# Changes to a minibinder against GldH

The target was GldH, a gliding motility lipoprotein from Bacteroidota, possibly represented here by a single domain. The site was a surface of strands and adjoining loops, with hydrophobic and aromatic side chains flanked by acidic ones.

Target sequence: MKRVLPFFALLLLFSCNKNEIFRETLKDFPENRWKTADAQTITIIIEEDIASADINLQFSHVLDPQYTVVPLVVELTSPDGKKEMLYPYLYLKDAENKSLSDCAGDVCDLIIPIKEHVKLAKGNYKLVVKNKFEGPYLPNVLALSVSVAKSK

Starting 91-residue minibinder: MDFAAEEARLSRMYREIMALIDEPETPEERAEGLRRAKAGLAAFEALYEELLRRARGDYEARKRLLLRYGNMYHNAKHRIKELRERVEEDQ

The predicted pose of the binder on its target:
Amino acid sequence: MKRVLPFFALLLLFSCNKNEIFRETLKDFPENRWKTADAQTITIIIEEDIASADINLQFSHVLDPQYTVVPLVVELTSPDGKKEMLYPYLYLKDAENKSLSDCAGDVCDLIIPIKEHVKLAKGNYKLVVKNKFEGPYLPNVLALSVSVAKSK
Amino acid sequence: MDFAAEEARLSRMYREIMALIDEPETPEERAEGLRRAKAGLAAFEALYEELLRRARGDYEARKRLLLRYGNMYHNAKHRIKELRERVEEDQ
Repeated sequence: MKRVLPFFALLLLFSCNKNEIFRETLKDFPENRWKTADAQTITIIIEEDIASADINLQFSHVLDPQYTVVPLVVELTSPDGKKEMLYPYLYLKDAENKSLSDCAGDVCDLIIPIKEHVKLAKGNYKLVVKNKFEGPYLPNVLALSVSVAKSK
Repeated sequence: MDFAAEEARLSRMYREIMALIDEPETPEERAEGLRRAKAGLAAFEALYEELLRRARGDYEARKRLLLRYGNMYHNAKHRIKELRERVEEDQ
């Protein structure tokens, strides 16, 4: 006897972007900690050439974290093996100390662009993300998601 | 508040800066690319800061500017630093 909640149906309930062609969420953060030594790796699967796409990173965290900015290092490897290094910042608060995340109760989401209006070839892209937080781990982490959508 | 034309300019300037960094193949081309990329980034920063001033009091506009173009700025600055180091190694 199998009780299977279709994981597919749940994913459809969370999709609000008609141009979204890929999404992957990493949730394995024991004790809500993302160790600075632990790289997060996502394989982005592109089923056909895309003339213009946007790659975004979504950082999910617990309300009121005790940090205002987190430097990231991102390595994007194309299907042909070419590598690009990106140095985005997770800006949690602005210069006036106002939160930049969208919160619902104790769960907050921050979305940052990684690449915009880029041509993507069919194939697999490897995205490797590390945090450069000062210390052995970044606290209050719930999830890290990558999305790819056709540009509007 | 909507800055569609100015944001399109920032995006074009960013792409031009990245091309100046990525397309050189010779030491001379890399040195010229470095000089032009630094000038381009200064112009990018000036426009970006102007938009932040014009968006004063508009939280959503300022959030969009910081998260999008602030990150473009930091990426370009890091890439220019890497190019500078490569130019130094060329000598």

The binder laid its third helix across this site, which lay between target Glu84 and Glu116. Each round altered the best design so far, called the parent. All structures and binding effects were computed rather than measured, and could be mistaken.

1. Binder asparagine 71, in helix 3, was changed to glutamate. The asparagine had rested against target Pro88 and hydrogen-bonded to the backbone of Tyr89. On this prediction, the change would make binding much weaker. No reliable complex emerged, perhaps because a charge was costly to bury in this largely nonpolar spot.

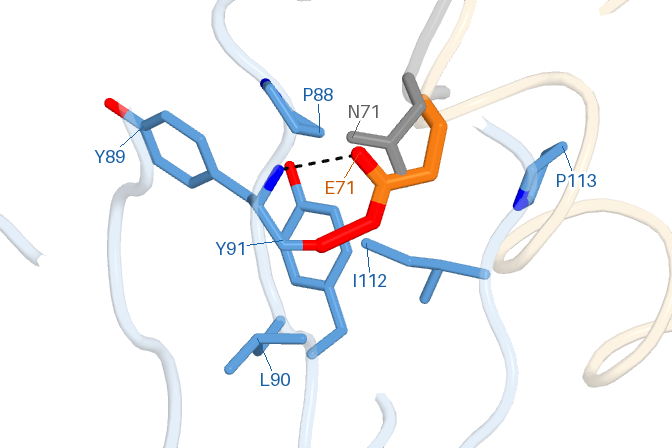
Asparagine 71 to glutamate, with the old side chain gray, the new one orange and target residues, including Pro88 and Tyr89, blue. The close-ups each come from a single predicted structure, whose polar contacts are dashed; the text follows the consensus of the predictions, so the two can differ.

2. The same asparagine 71, beside target Pro88 and Tyr89, went to phenylalanine. This form was predicted to perform better than the parent and replaced it. The ring lay against target Pro88 and Ile114, and the added hydrophobic burial probably outweighed losing the hydrogen bond and binder Leu66's contact with target Tyr91.

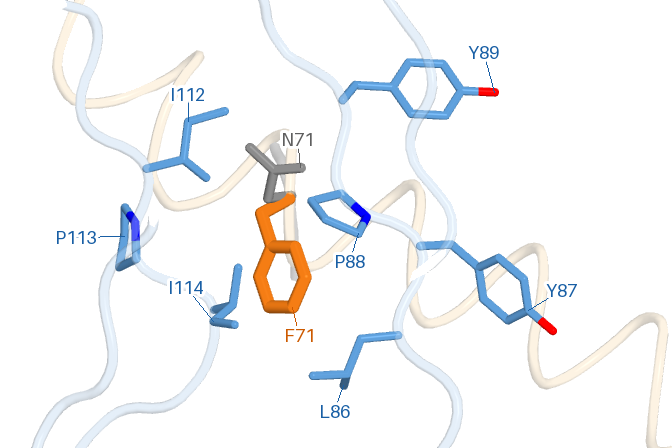
Asparagine 71 to phenylalanine, with target Pro88, Tyr89 and Ile114.

3. This round combined glycine 57 to histidine, in a loop, with leucine 66 to valine and methionine 72 to phenylalanine, in helix 3. Leu66 had contacted target Asp94 and Leu100, while Gly57 and Met72 only grazed target Glu96 and Glu116, respectively. The predicted interface was far worse than the parent's. Val66 met target Tyr91 and Leu100, His57 found no lasting partner, and Phe72 still only brushed Glu116. These contacts did not explain so large a loss, and no single change could be blamed.

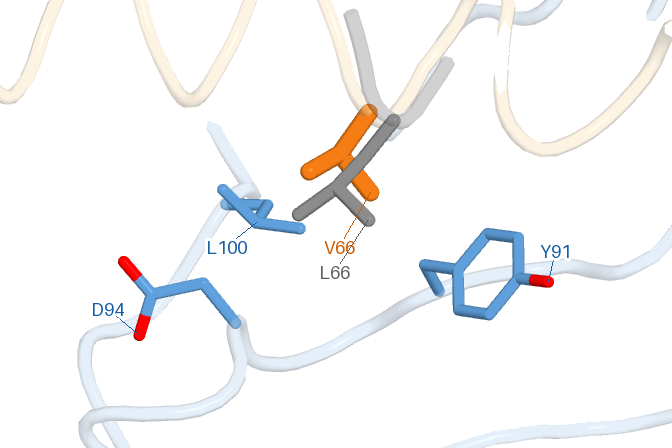
Leucine 66 to valine, with target Tyr91, Asp94 and Leu100.

4. Tyrosine 59, early in helix 3, went to arginine. It had lain along target Lys98, Ser99 and Leu100, hydrogen-bonding to the Ser99 backbone. Modelled binding was worse than the parent's. Arginine kept the hydrogen bond but lost the packing, although binder Phe71 gained contact with target Tyr87. The tyrosine ring's fit against the loop apparently mattered.

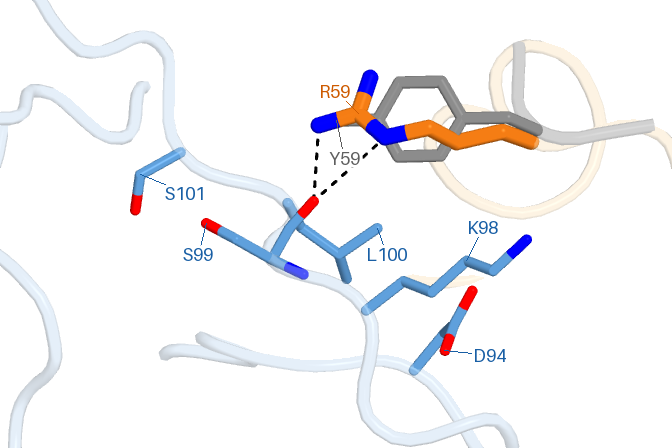
Tyrosine 59 to arginine, with target Lys98, Ser99 and Leu100.

5. Three helix 3 changes came together: leucine 66 to alanine, asparagine 75 to phenylalanine and glutamate 82 to asparagine. Leu66 had touched target Asp94 and Leu100, Asn75 had touched target Leu86 and bonded to the Tyr87 backbone, and Glu82 had both leaned on and hydrogen-bonded to Tyr87. Predicted binding was much lower. The binder could not be placed with confidence, possibly because several supports along the helix went at once.

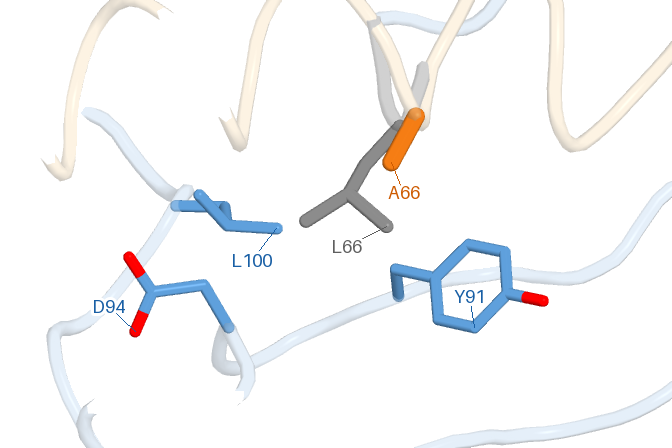
Leucine 66 to alanine, overlaid on the parent's pose, with target Tyr91, Asp94 and Leu100.

6. Glutamate 82, the hydrogen-bonding and packing partner of target Tyr87, was changed to aspartate. By the prediction this was a large improvement, and it became the parent. Aspartate held the hydrogen bond without the packing. A shorter, less flexible carboxylate may have made that bond more cheaply, though the contacts alone did not account for the size of the gain.

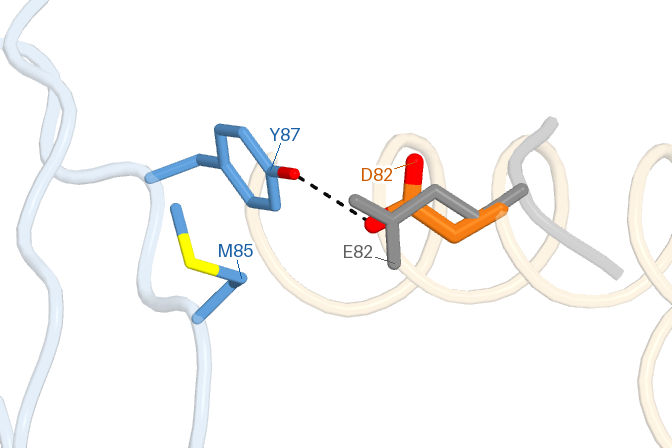
Glutamate 82 to aspartate, with target Met85 and Tyr87.

7. Lysine 63, in helix 3, went to asparagine. The lysine had lain against target Leu100, hydrogen-bonded to its backbone and formed a salt bridge with Asp102. The change was expected to weaken binding greatly. No dependable arrangement was found, presumably because asparagine lacked both the reach and the charge for those contacts.

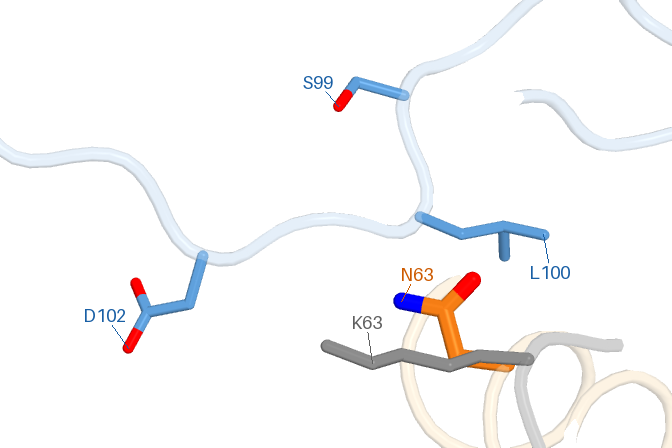
Lysine 63 to asparagine, with target Ser99, Leu100 and Asp102.

8. Lysine 63, linking target Leu100 and Asp102, was next changed to histidine. In the model this form performed far worse than the parent. Its placement was again uncertain, suggesting that a short, mostly neutral ring could not stand in for a long cationic side chain either.

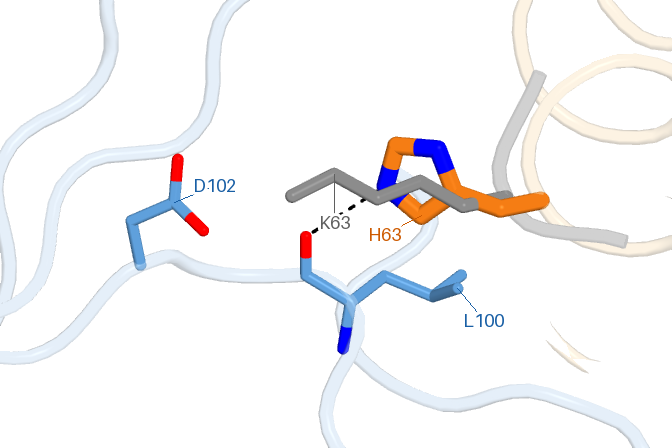
Lysine 63 to histidine, with target Leu100 and Asp102.

9. Phenylalanine 71, seated on target Pro88 and Ile114, went to tryptophan. The computed interface was far poorer than the parent's. The indole kept both contacts and added target Pro113 and Glu116, but binder Arg68 lost its packing on those same residues, and binder His78 lost a hydrogen bond to target Tyr89. The larger ring seemed to gain its contacts by crowding a neighbour out.

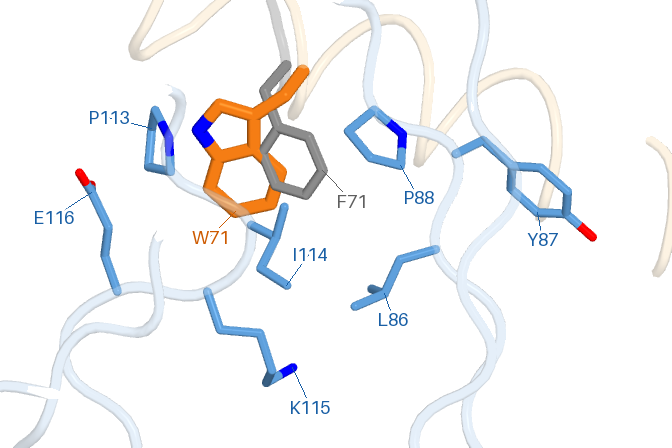
Phenylalanine 71 to tryptophan, with target Pro88, Pro113, Ile114 and Glu116.

10. Aspartate 82, hydrogen-bonded to target Tyr87, was changed to asparagine. Predicted binding fell below the parent's. That bond survived, but those from the binder's Gly57 backbone to target Glu96 and from binder His78 to target Tyr89 did not. Taken with the glutamate result, this suggested that both short length and negative charge mattered here.

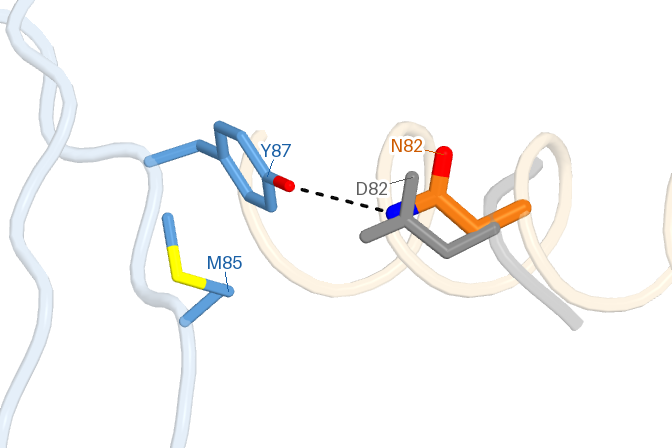
Aspartate 82 to asparagine, with target Met85 and Tyr87.

11. This round joined glycine 57 to histidine, arginine 68 to serine and phenylalanine 71 to proline. The Gly57 backbone had bonded to target Glu96, Arg68 had touched target Pro113 and salt-bridged to Glu116, and Phe71 had covered target Pro88 and Ile114. Computed binding was far lower. No convincing complex formed. A mid-helix proline, a missing ring and a lost salt bridge were all plausible causes, but could not be separated.

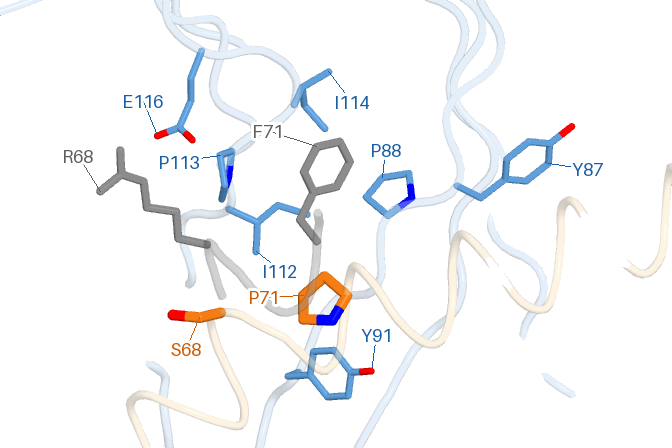
Phenylalanine 71 to proline and arginine 68 to serine, with target Pro88, Pro113, Ile114 and Glu116.

12. Arginine 79, in helix 3, went to tyrosine. It had formed a salt bridge with target Glu84 and rested on Tyr87. The change was predicted to be a major setback. The binder's position became uncertain, probably because tyrosine could not replace the charge pairing.

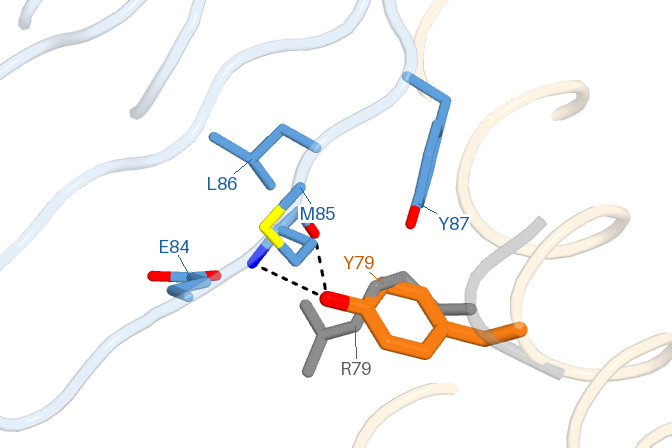
Arginine 79 to tyrosine, with target Glu84, Met85 and Tyr87.

13. Methionine 1 to proline, aspartate 22 to asparagine and aspartate 90 to glutamate came together. Asp22, in helix 1, had sat near the like charge of target Glu84, while the other two, near the chain ends, had no regular partner. The set was predicted to strengthen binding and became the parent. Asn22 just brushed Glu84, and the ends stayed unengaged. Binder Phe71 gained contact with target Ile112, and binder Arg79 with target Met85. Relief of repulsion was a plausible reason, but no variant isolated it.

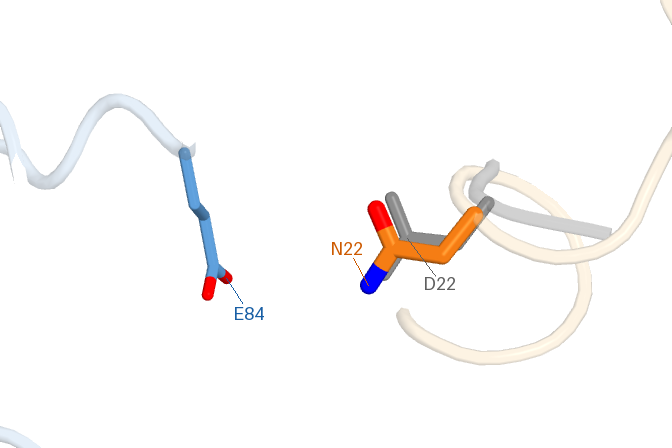
Aspartate 22 to asparagine, with target Glu84.

14. Proline 24, a loop residue with no persistent target contact, went to alanine. This form performed on a par with the parent in the model and was not kept. Alanine also stayed off the target, and binder Arg62 lost its packing on target Asp94 at no evident cost.

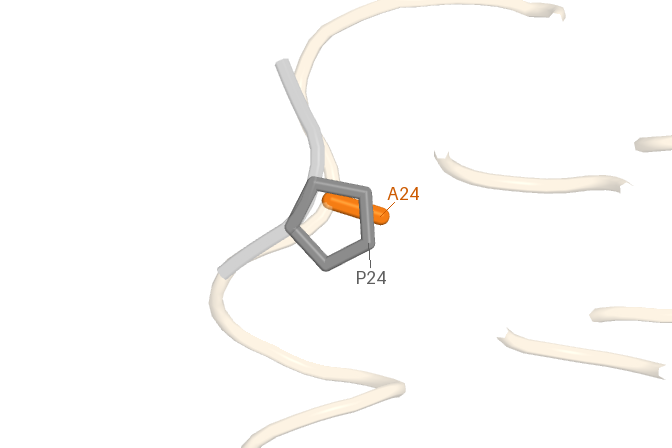
Proline 24 to alanine, with no target residue near enough to draw.

15. Arginine 86, late in helix 3 and without a stable target partner, went to valine. The predicted interface about equalled the parent's, so the parent stayed. Valine found no partner either, probably because the position lay beyond the binding stretch of the helix.

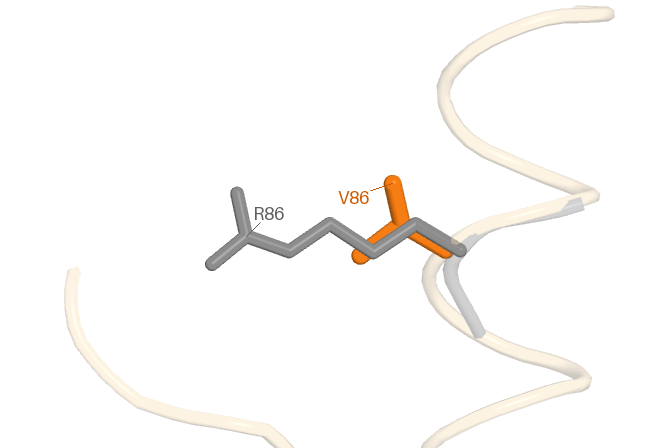
Arginine 86 to valine, with no target residue close enough to show.

16. Alanine 4, in helix 1 and not engaged with the target, went to serine. Expected binding held about steady, and the change was not carried forward. Serine likewise made no lasting contact, which likely explained the indifference.

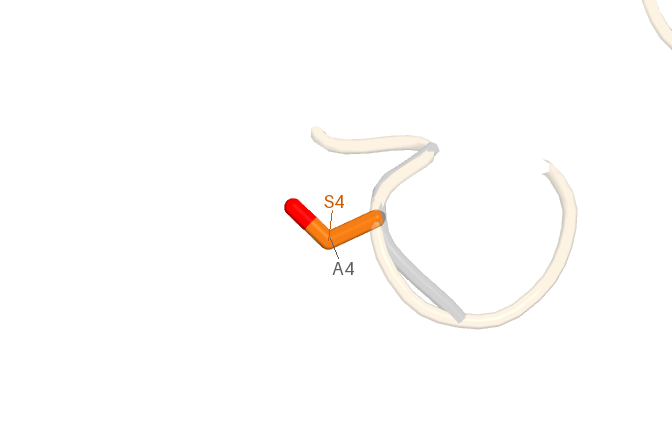
Alanine 4 to serine, with no target residue in drawing range.

The best design came from round 13 and had a confidently modelled interface, with predicted binding far better than at the start. It carried Phe71 and Asp82, together with Pro1, Asn22 and Glu90.

Final sequence: PDFAAEEARLSRMYREIMALINEPETPEERAEGLRRAKAGLAAFEALYEELLRRARGDYEARKRLLLRYGFMYHNAKHRIKDLRERVEEEQ

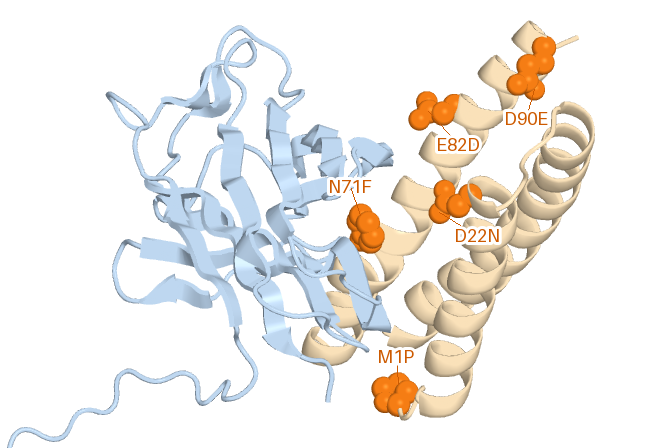
The final complex, with the target pale blue, the binder pale orange and side chains that differ from the start as orange spheres.

The predictions favored a helix with a hydrophobic centre and complementary charges around it. Position 71 did best with phenylalanine, over target Tyr87, Pro88, Ile112 and Ile114, and position 82 with a short carboxylate bonding to target Tyr87. Binder Tyr59 supplied a ring for the target loop around Ser99, while the long, positive Lys63 and Arg79 paired with target Asp102 and Glu84, respectively. Binder Gly57, Arg62, Leu66, Leu67, Arg68, His74, Asn75 and His78 completed the interface, though none was tested alone. The predictions argued against glutamate or an oversized ring at 71, a neutral amide at 82, losing the ring at 59 or the charge at 63 or 79, and, more tentatively, leaving an acid facing target Glu84.